# Tuning a minibinder against TsaE

TsaE is a bacterial protein that helps make threonylcarbamoyladenosine, a modified nucleoside in tRNA. The site of interest is built largely from loops, with a short stretch of strand and some helix.

Target sequence: MKLIINSLEQMNQLAGRLADLAQPEDVYLLKGDLGAGKTTFSQFFGKALGVTKTINSPTFTIIKSYSGRIPFHHMDCYRLEDGDEDLGFDDYFYSEGVTLVEWPQMIEDFLPSNYLTLMIERISDDSRQVTVTAQGEHYEKLLEALDDEVTSY

Our 63-residue minibinder starts out with no reliably predicted position on TsaE.

Starting binder: PPPIEDMTPEELIAFIRWLLRNGILSPMDRFMLKRAIDYLEAGASPELHAEIAETVAEIYEKQ

Nothing here is measured: the structures are computed, and every verdict on binding is inferred from them. Each variant mutates the working design, meaning the best binder so far, and is compared with it.

## 1. R35F

Q: Would R35F count as an affinity-maturing mutation?

A: No, predicted affinity stays flat. Trading a charged side chain for an aromatic ring on the binder's second helix still leaves its placement uncertain, so there are no contacts to interpret. The starting sequence remains the working design.

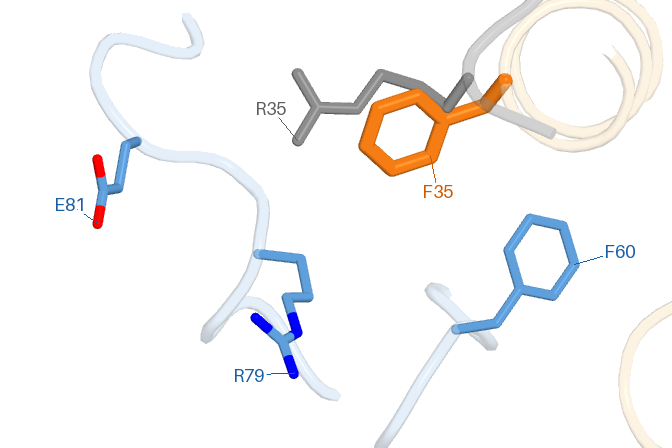
R35F near target F60, R79 and E81, with the old side chain gray, the new one orange and target residues blue. Here and below, any dashes link polar atoms that lie close in one sampled model; a bond that most other predictions lack is treated as absent in the text.

## 2. M32I

Q: If M32I is made, does binding suffer?

A: No, it is expected to hold steady. The branched isoleucine, also on helix 2, rests against target F60 and T61, whereas the methionine has no dependable placement. Those contacts bring no clear benefit, and the mutation is dropped.

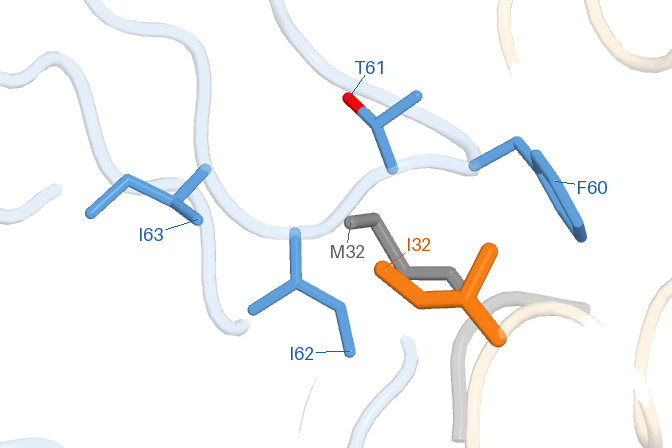
M32I beside target F60, T61, I62 and I63.

## 3. E5K, F31K, M32Q and R35F

Q: What do E5K, F31K, M32Q and R35F do to affinity?

A: They raise predicted affinity, and the binder now settles into a definite position. On helix 2, K31 lies against target I62 and L87, Q32 hydrogen-bonds to the backbone of target T61, and F35 nestles among target F60, I62, R79 and L80. K5, in a binder loop, makes no lasting contact.

R35F does not help alone, so any benefit from the ring probably depends on the accompanying mutations. All four enter the working design.

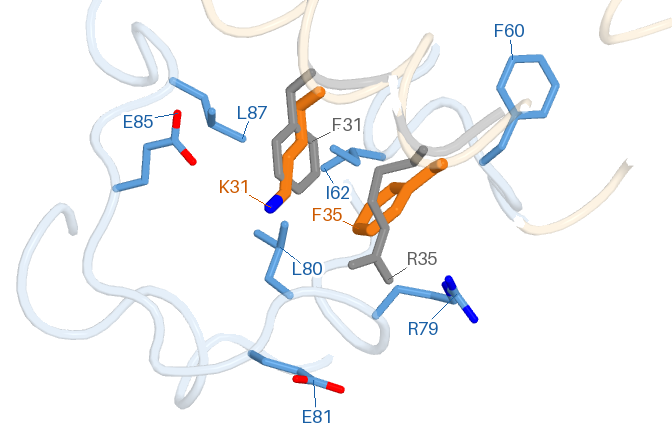
R35F and F31K with target residues including F60, I62, R79, L80 and L87.

## 4. K31R, Q32K, A36G and E51D

Q: Would K31R, Q32K, A36G and E51D mature affinity?

A: No, they erode predicted affinity. Binder R31 adds a salt bridge to target D84, and position 32 shifts its backbone hydrogen bond from target T61 to I63. The smaller G36 and D51, on helices 2 and 3, mostly lose touch with target F60. Target R79 exchanges a salt bridge with binder D38 for a hydrogen bond with binder Y39.

Thinner packing and glycine's tendency to loosen helices may outweigh the new polar contacts. None of the four is kept.

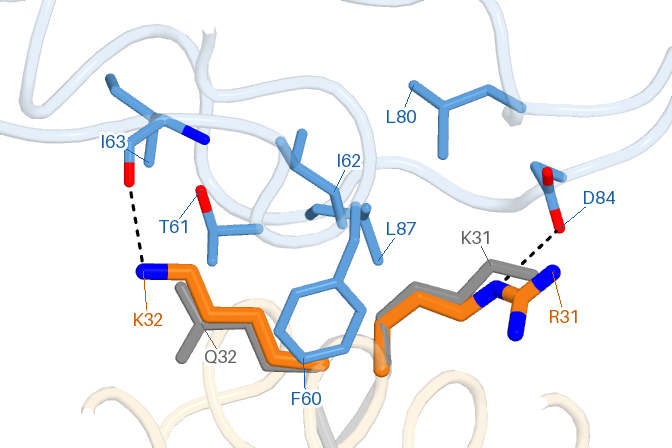
K31R and Q32K near target T61, I62, I63, D84 and L87.

## 5. I52F

Q: If I52F is made, does binding suffer?

A: No, modelled binding actually improves. On binder helix 3, isoleucine touches target F60, while phenylalanine reaches both F60 and T61.

Helix 2 changes too. Binder M28 gains a backbone-to-backbone hydrogen bond with target L87 and contact with target Y92, and binder Q32 adds a hydrogen bond to the backbone of target I63. Some packing is lost, by binder Q32 against target T61 and by binder F35 and A36 against target F60. The larger ring plausibly seats the whole binder better. I52F is carried forward.

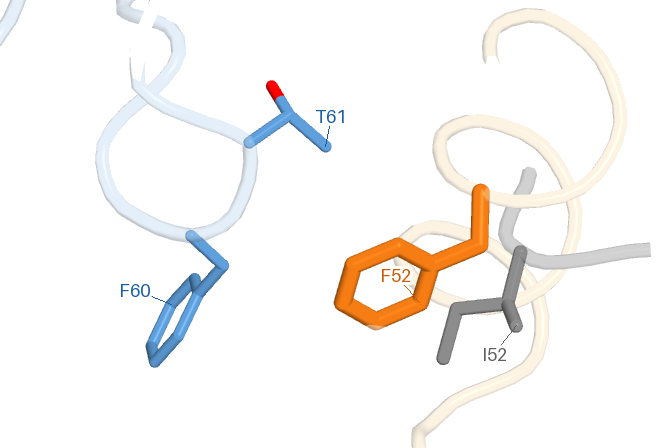
I52F next to target F60 and T61.

## 6. F35N, Y39T, L48M and E54V

Q: What do F35N, Y39T, L48M and E54V do to affinity?

A: They lower computed affinity. Binder N35 hydrogen-bonds to the backbone of target F60 but gives up packing against target I62, R79 and L80. Binder T39 only grazes F60, while M48 maintains contact. Binder position 54 loses salt bridges to target K53 and K64, and the links from binder E51 to target T61 and binder E58 to target K64 also vanish.

With both packing and charge pairing reduced, no single mutation can be blamed. The working design stands.

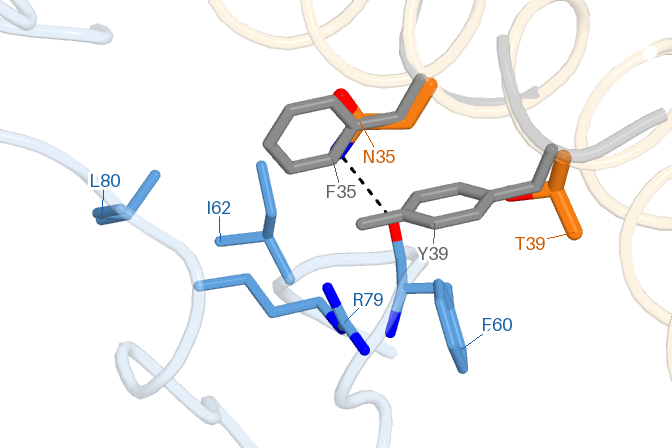
F35N and Y39T with target F60, I62, R79 and L80.

## 7. L48E

Q: Is L48E an affinity-maturing change?

A: No, it is predicted to erode affinity. Both side chains reach target F60 from binder helix 3, so the difference is probably chemical. Leucine suits a nonpolar ring, whereas glutamate pays a price when its charge is shielded from water. Leucine stays.

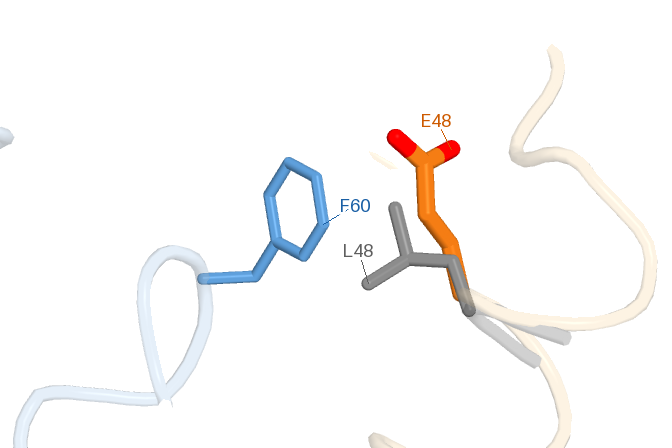
L48E against target F60.

## 8. K31Y, Q32I, F35S and L48E

Q: Would binding suffer with K31Y, Q32I, F35S and L48E?

A: Yes, predicted binding suffers badly. Binder Y31 gains contact with target L80 but loses lysine's salt bridge to target D84. The I32 side chain cannot hydrogen-bond to the backbone of target T61 and I63, and little S35 abandons the patch around target I62, R79 and L80.

Binder E48, already unfavorable alone, still meets target F60. New contacts from binder E51 and T55 to target T61 do not rescue the variant, which is discarded.

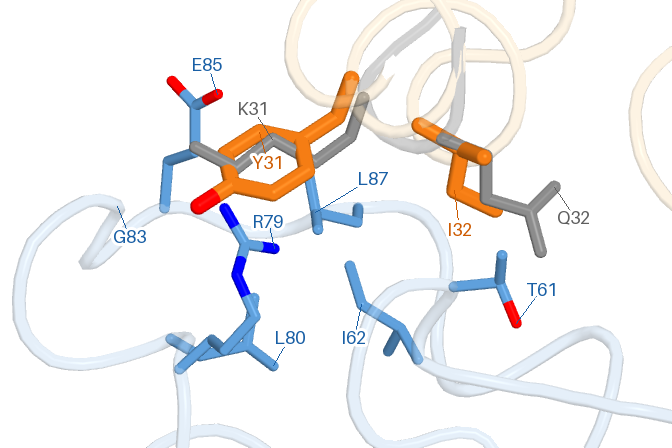
K31Y and Q32I near target T61, I62, L80 and L87.

## 9. D38K

Q: What does D38K do to the binder's affinity?

A: It raises predicted affinity. Neither side chain at this helix 2 position touches the target consistently, so contacts do not explain the gain. Reversing the charge might suit the site's acidic loop residues at a distance, but that is conjecture. K38 joins the working design.

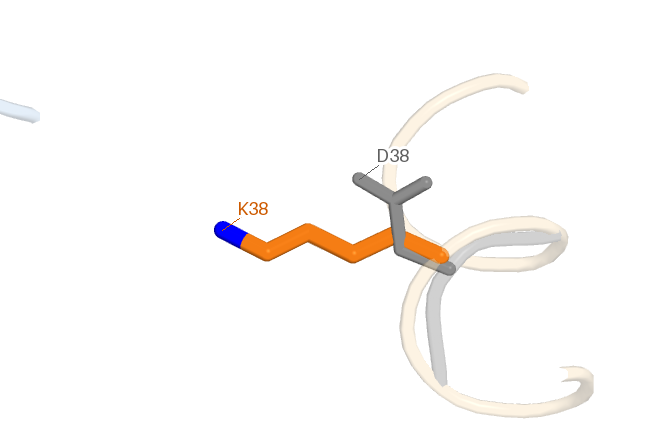
D38K on the binder, with no target residue near enough to draw.

## 10. Q32N

Q: Would Q32N be considered affinity-maturing?

A: No, it sharply erodes predicted affinity. Binder Q32 hydrogen-bonds to the backbone of target T61 and I63, but with asparagine the binder can no longer be placed reliably. Asparagine carries the same amide on a side chain one carbon shorter, which suggests that reach matters as well as chemistry. Glutamine is retained.

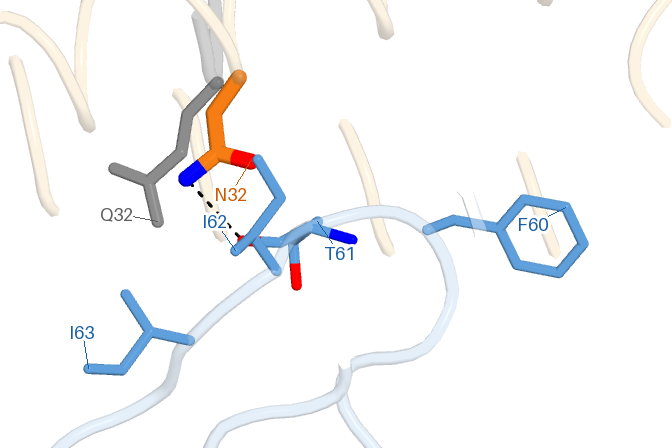
Q32N alongside target F60, T61, I62 and I63.

## 11. I4P, D29E, E58D and E61R

Q: If I4P, D29E, E58D and E61R are made, does binding suffer?

A: No, it is predicted to improve. Binder positions 4 (loop), 29 (helix 2) and 61 (helix 3) have no persistent target contact before or after. On helix 3, shortening E58 to aspartate even costs a salt bridge with target K64. The contacts leave this gain unexplained, and all four mutations go forward together.

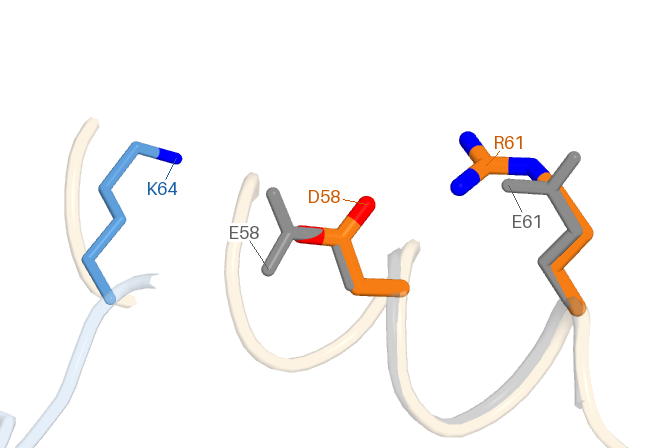
The binder's E58D and E61R with target K64.

## 12. K31F, Q32I, D58E and R61E

Q: What do K31F, Q32I, D58E and R61E do to affinity?

A: They lower modelled affinity greatly. Binder F31 adds contact with target L80, E58 restores the salt bridge to target K64, and binder position 61 stays out of contact. Binder F35 trades target L80 for F60.

Binder I32 touches target T61 and I62 but lacks glutamine's hydrogen bonds. That loss is a likely contributor given Q32N, though this variant does not isolate it. The working design is unchanged.

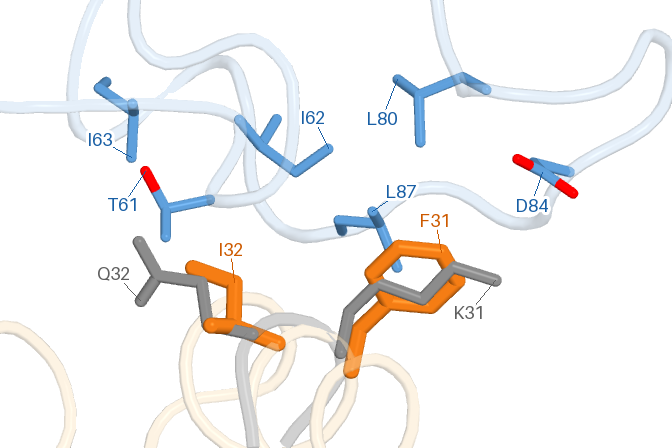
K31F and Q32I among target T61, I62, I63, L80 and L87.

## 13. E11Q

Q: Does E11Q mature affinity?

A: No, computed affinity stays about level. This helix 1 position makes no regular contact with TsaE, charged or neutral. Binder E51 picks up packing and a hydrogen bond with target T61, to no evident advantage. E11 remains.

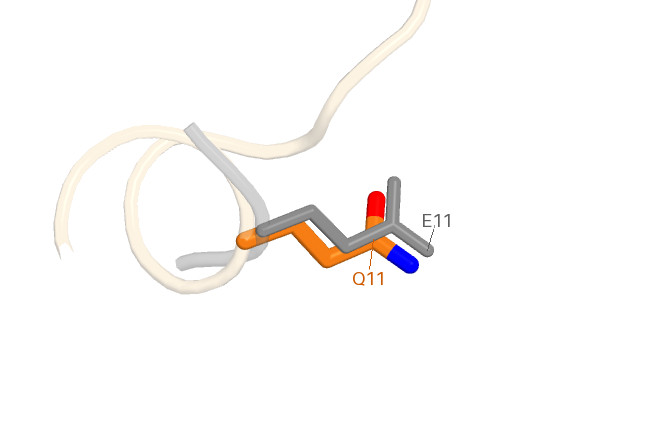
E11Q on the binder, too far from the target for any of its residues to be drawn.

## 14. Y39L

Q: Would Y39L make binding suffer?

A: Yes, a large loss is predicted. Leucine still reaches target F60 from helix 2, as tyrosine does, but binder F35 loses contact with target L80. Tyrosine's broad ring may fit F60 better and support F35 one helical turn away, although the modest contact change only partly explains such a drop. Y39 is kept.

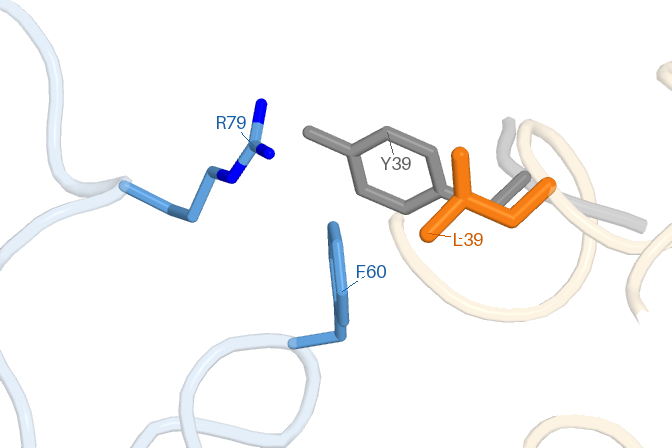
Y39L near target F60 and R79.

## 15. K31Y, Q32I, K34R and F35S

Q: What happens to affinity with K31Y, Q32I, K34R and F35S?

A: Predicted affinity falls steeply. Binder I32 replaces hydrogen bonds to the target backbone with simple packing, and S35 leaves target I62, R79 and L80 to merely brush F60. Binder R34, like the lysine it replaces, finds no steady partner. Added contacts from binder Y31 to target L80 and binder E51 to target T61 apparently cannot compensate, so the variant is set aside.

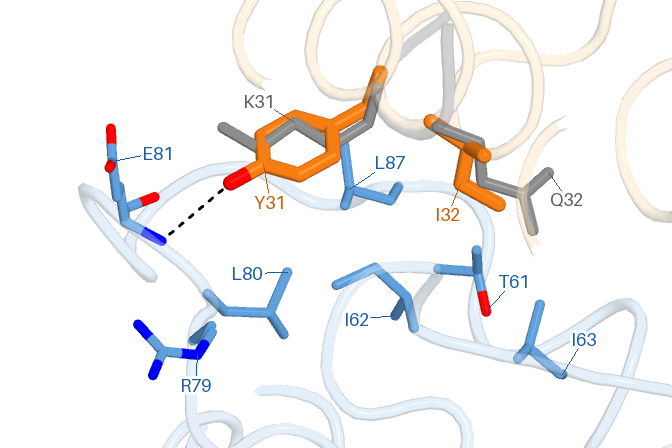
K31Y and Q32I with target T61, I62, I63, L80 and L87.

## 16. P4I, K31Y, Q32M and F35S

Q: Would P4I, K31Y, Q32M and F35S be an affinity-maturing set?

A: No, they severely erode predicted affinity. Binder M32 is long enough to touch target T61 and I63 but has no amide to bond with their backbone. Binder S35 hydrogen-bonds to the backbone of target F60 while forfeiting the ring's packing.

Binder Y31 again reaches target L80, binder E51 and T55 gain contacts with target T61, and binder position 4 remains uninvolved. The losses at 32 and 35 plausibly dominate, and nothing is carried forward.

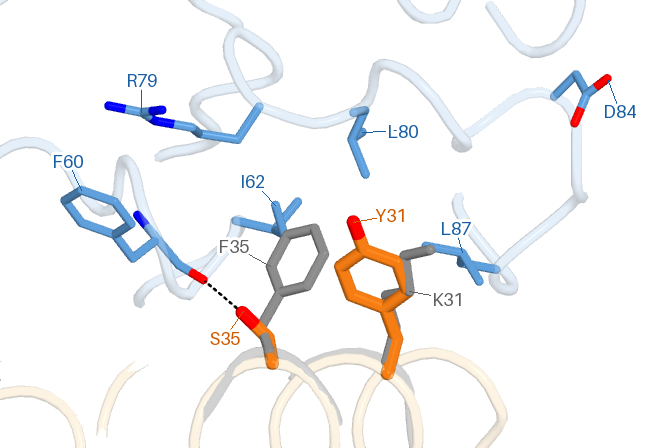
K31Y and F35S near target F60, I62, R79, L80 and L87.

## 17. F35V

Q: If F35V is made, does binding suffer?

A: Yes, it is expected to weaken. Binder F35 spans target I62, R79 and L80, whereas valine just skims target F60. Valine is also nonpolar, so the position seems to need size and shape as well. Its lower preference for helices may add to the cost. Phenylalanine stays.

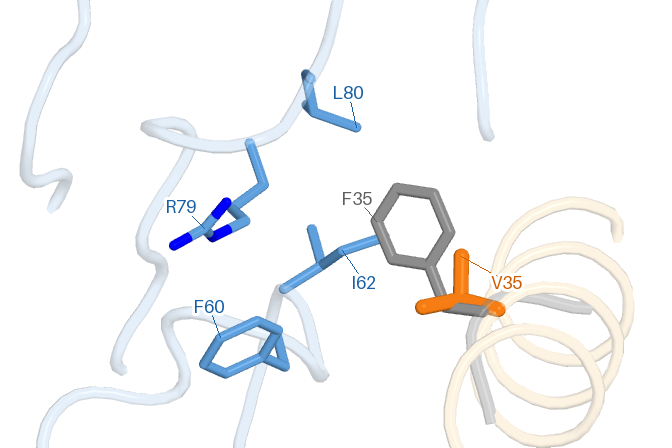
F35V with target F60, I62, R79 and L80.

## The resulting design

The best design is variant 11, with a confidently modelled interface and far better predicted binding than the start. It carries I4P, E5K, D29E, F31K, M32Q, R35F, D38K, I52F, E58D and E61R.

Final binder: PPPPKDMTPEELIAFIRWLLRNGILSPMERKQLKFAIKYLEAGASPELHAEFAETVADIYRKQ

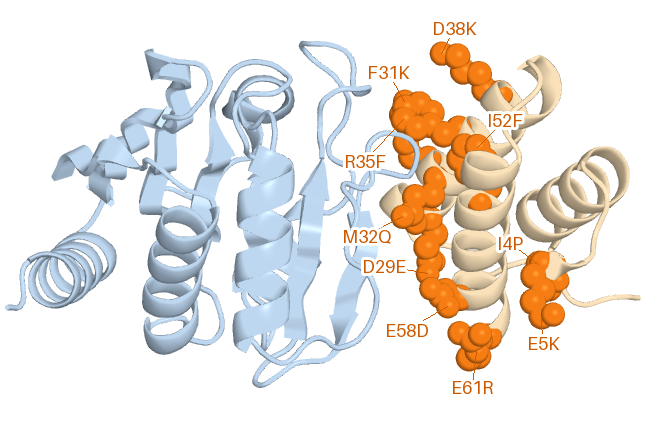
The whole final complex, with the target pale blue, the binder pale orange and side chains that differ from the start as orange spheres.

## What TsaE wants from a binder

The predictions favor a precise polar contact surrounded by aromatic and nonpolar packing. Glutamine at binder position 32 has both the amide and the reach to bond with the backbone of target T61 and I63. Single mutations also support phenylalanine at 35 against target I62, R79 and L80, and tyrosine at 39, leucine at 48 and phenylalanine at 52 around target F60.

Other contacts are not tested individually. Binder P27, M28 and K31 gather around target L87, with M28 also reaching target I62, I63, F89 and Y92, while binder E54 pairs with target K64. Lysine is favored over aspartate at binder position 38, despite having no steady partner.

The predictions argue against shortening binder Q32, replacing the rings at 35 or 39 with smaller side chains, or putting a negative charge at 48. Every combination that swaps Q32 for a nonpolar residue also fares far worse in the models, even when it adds packing elsewhere.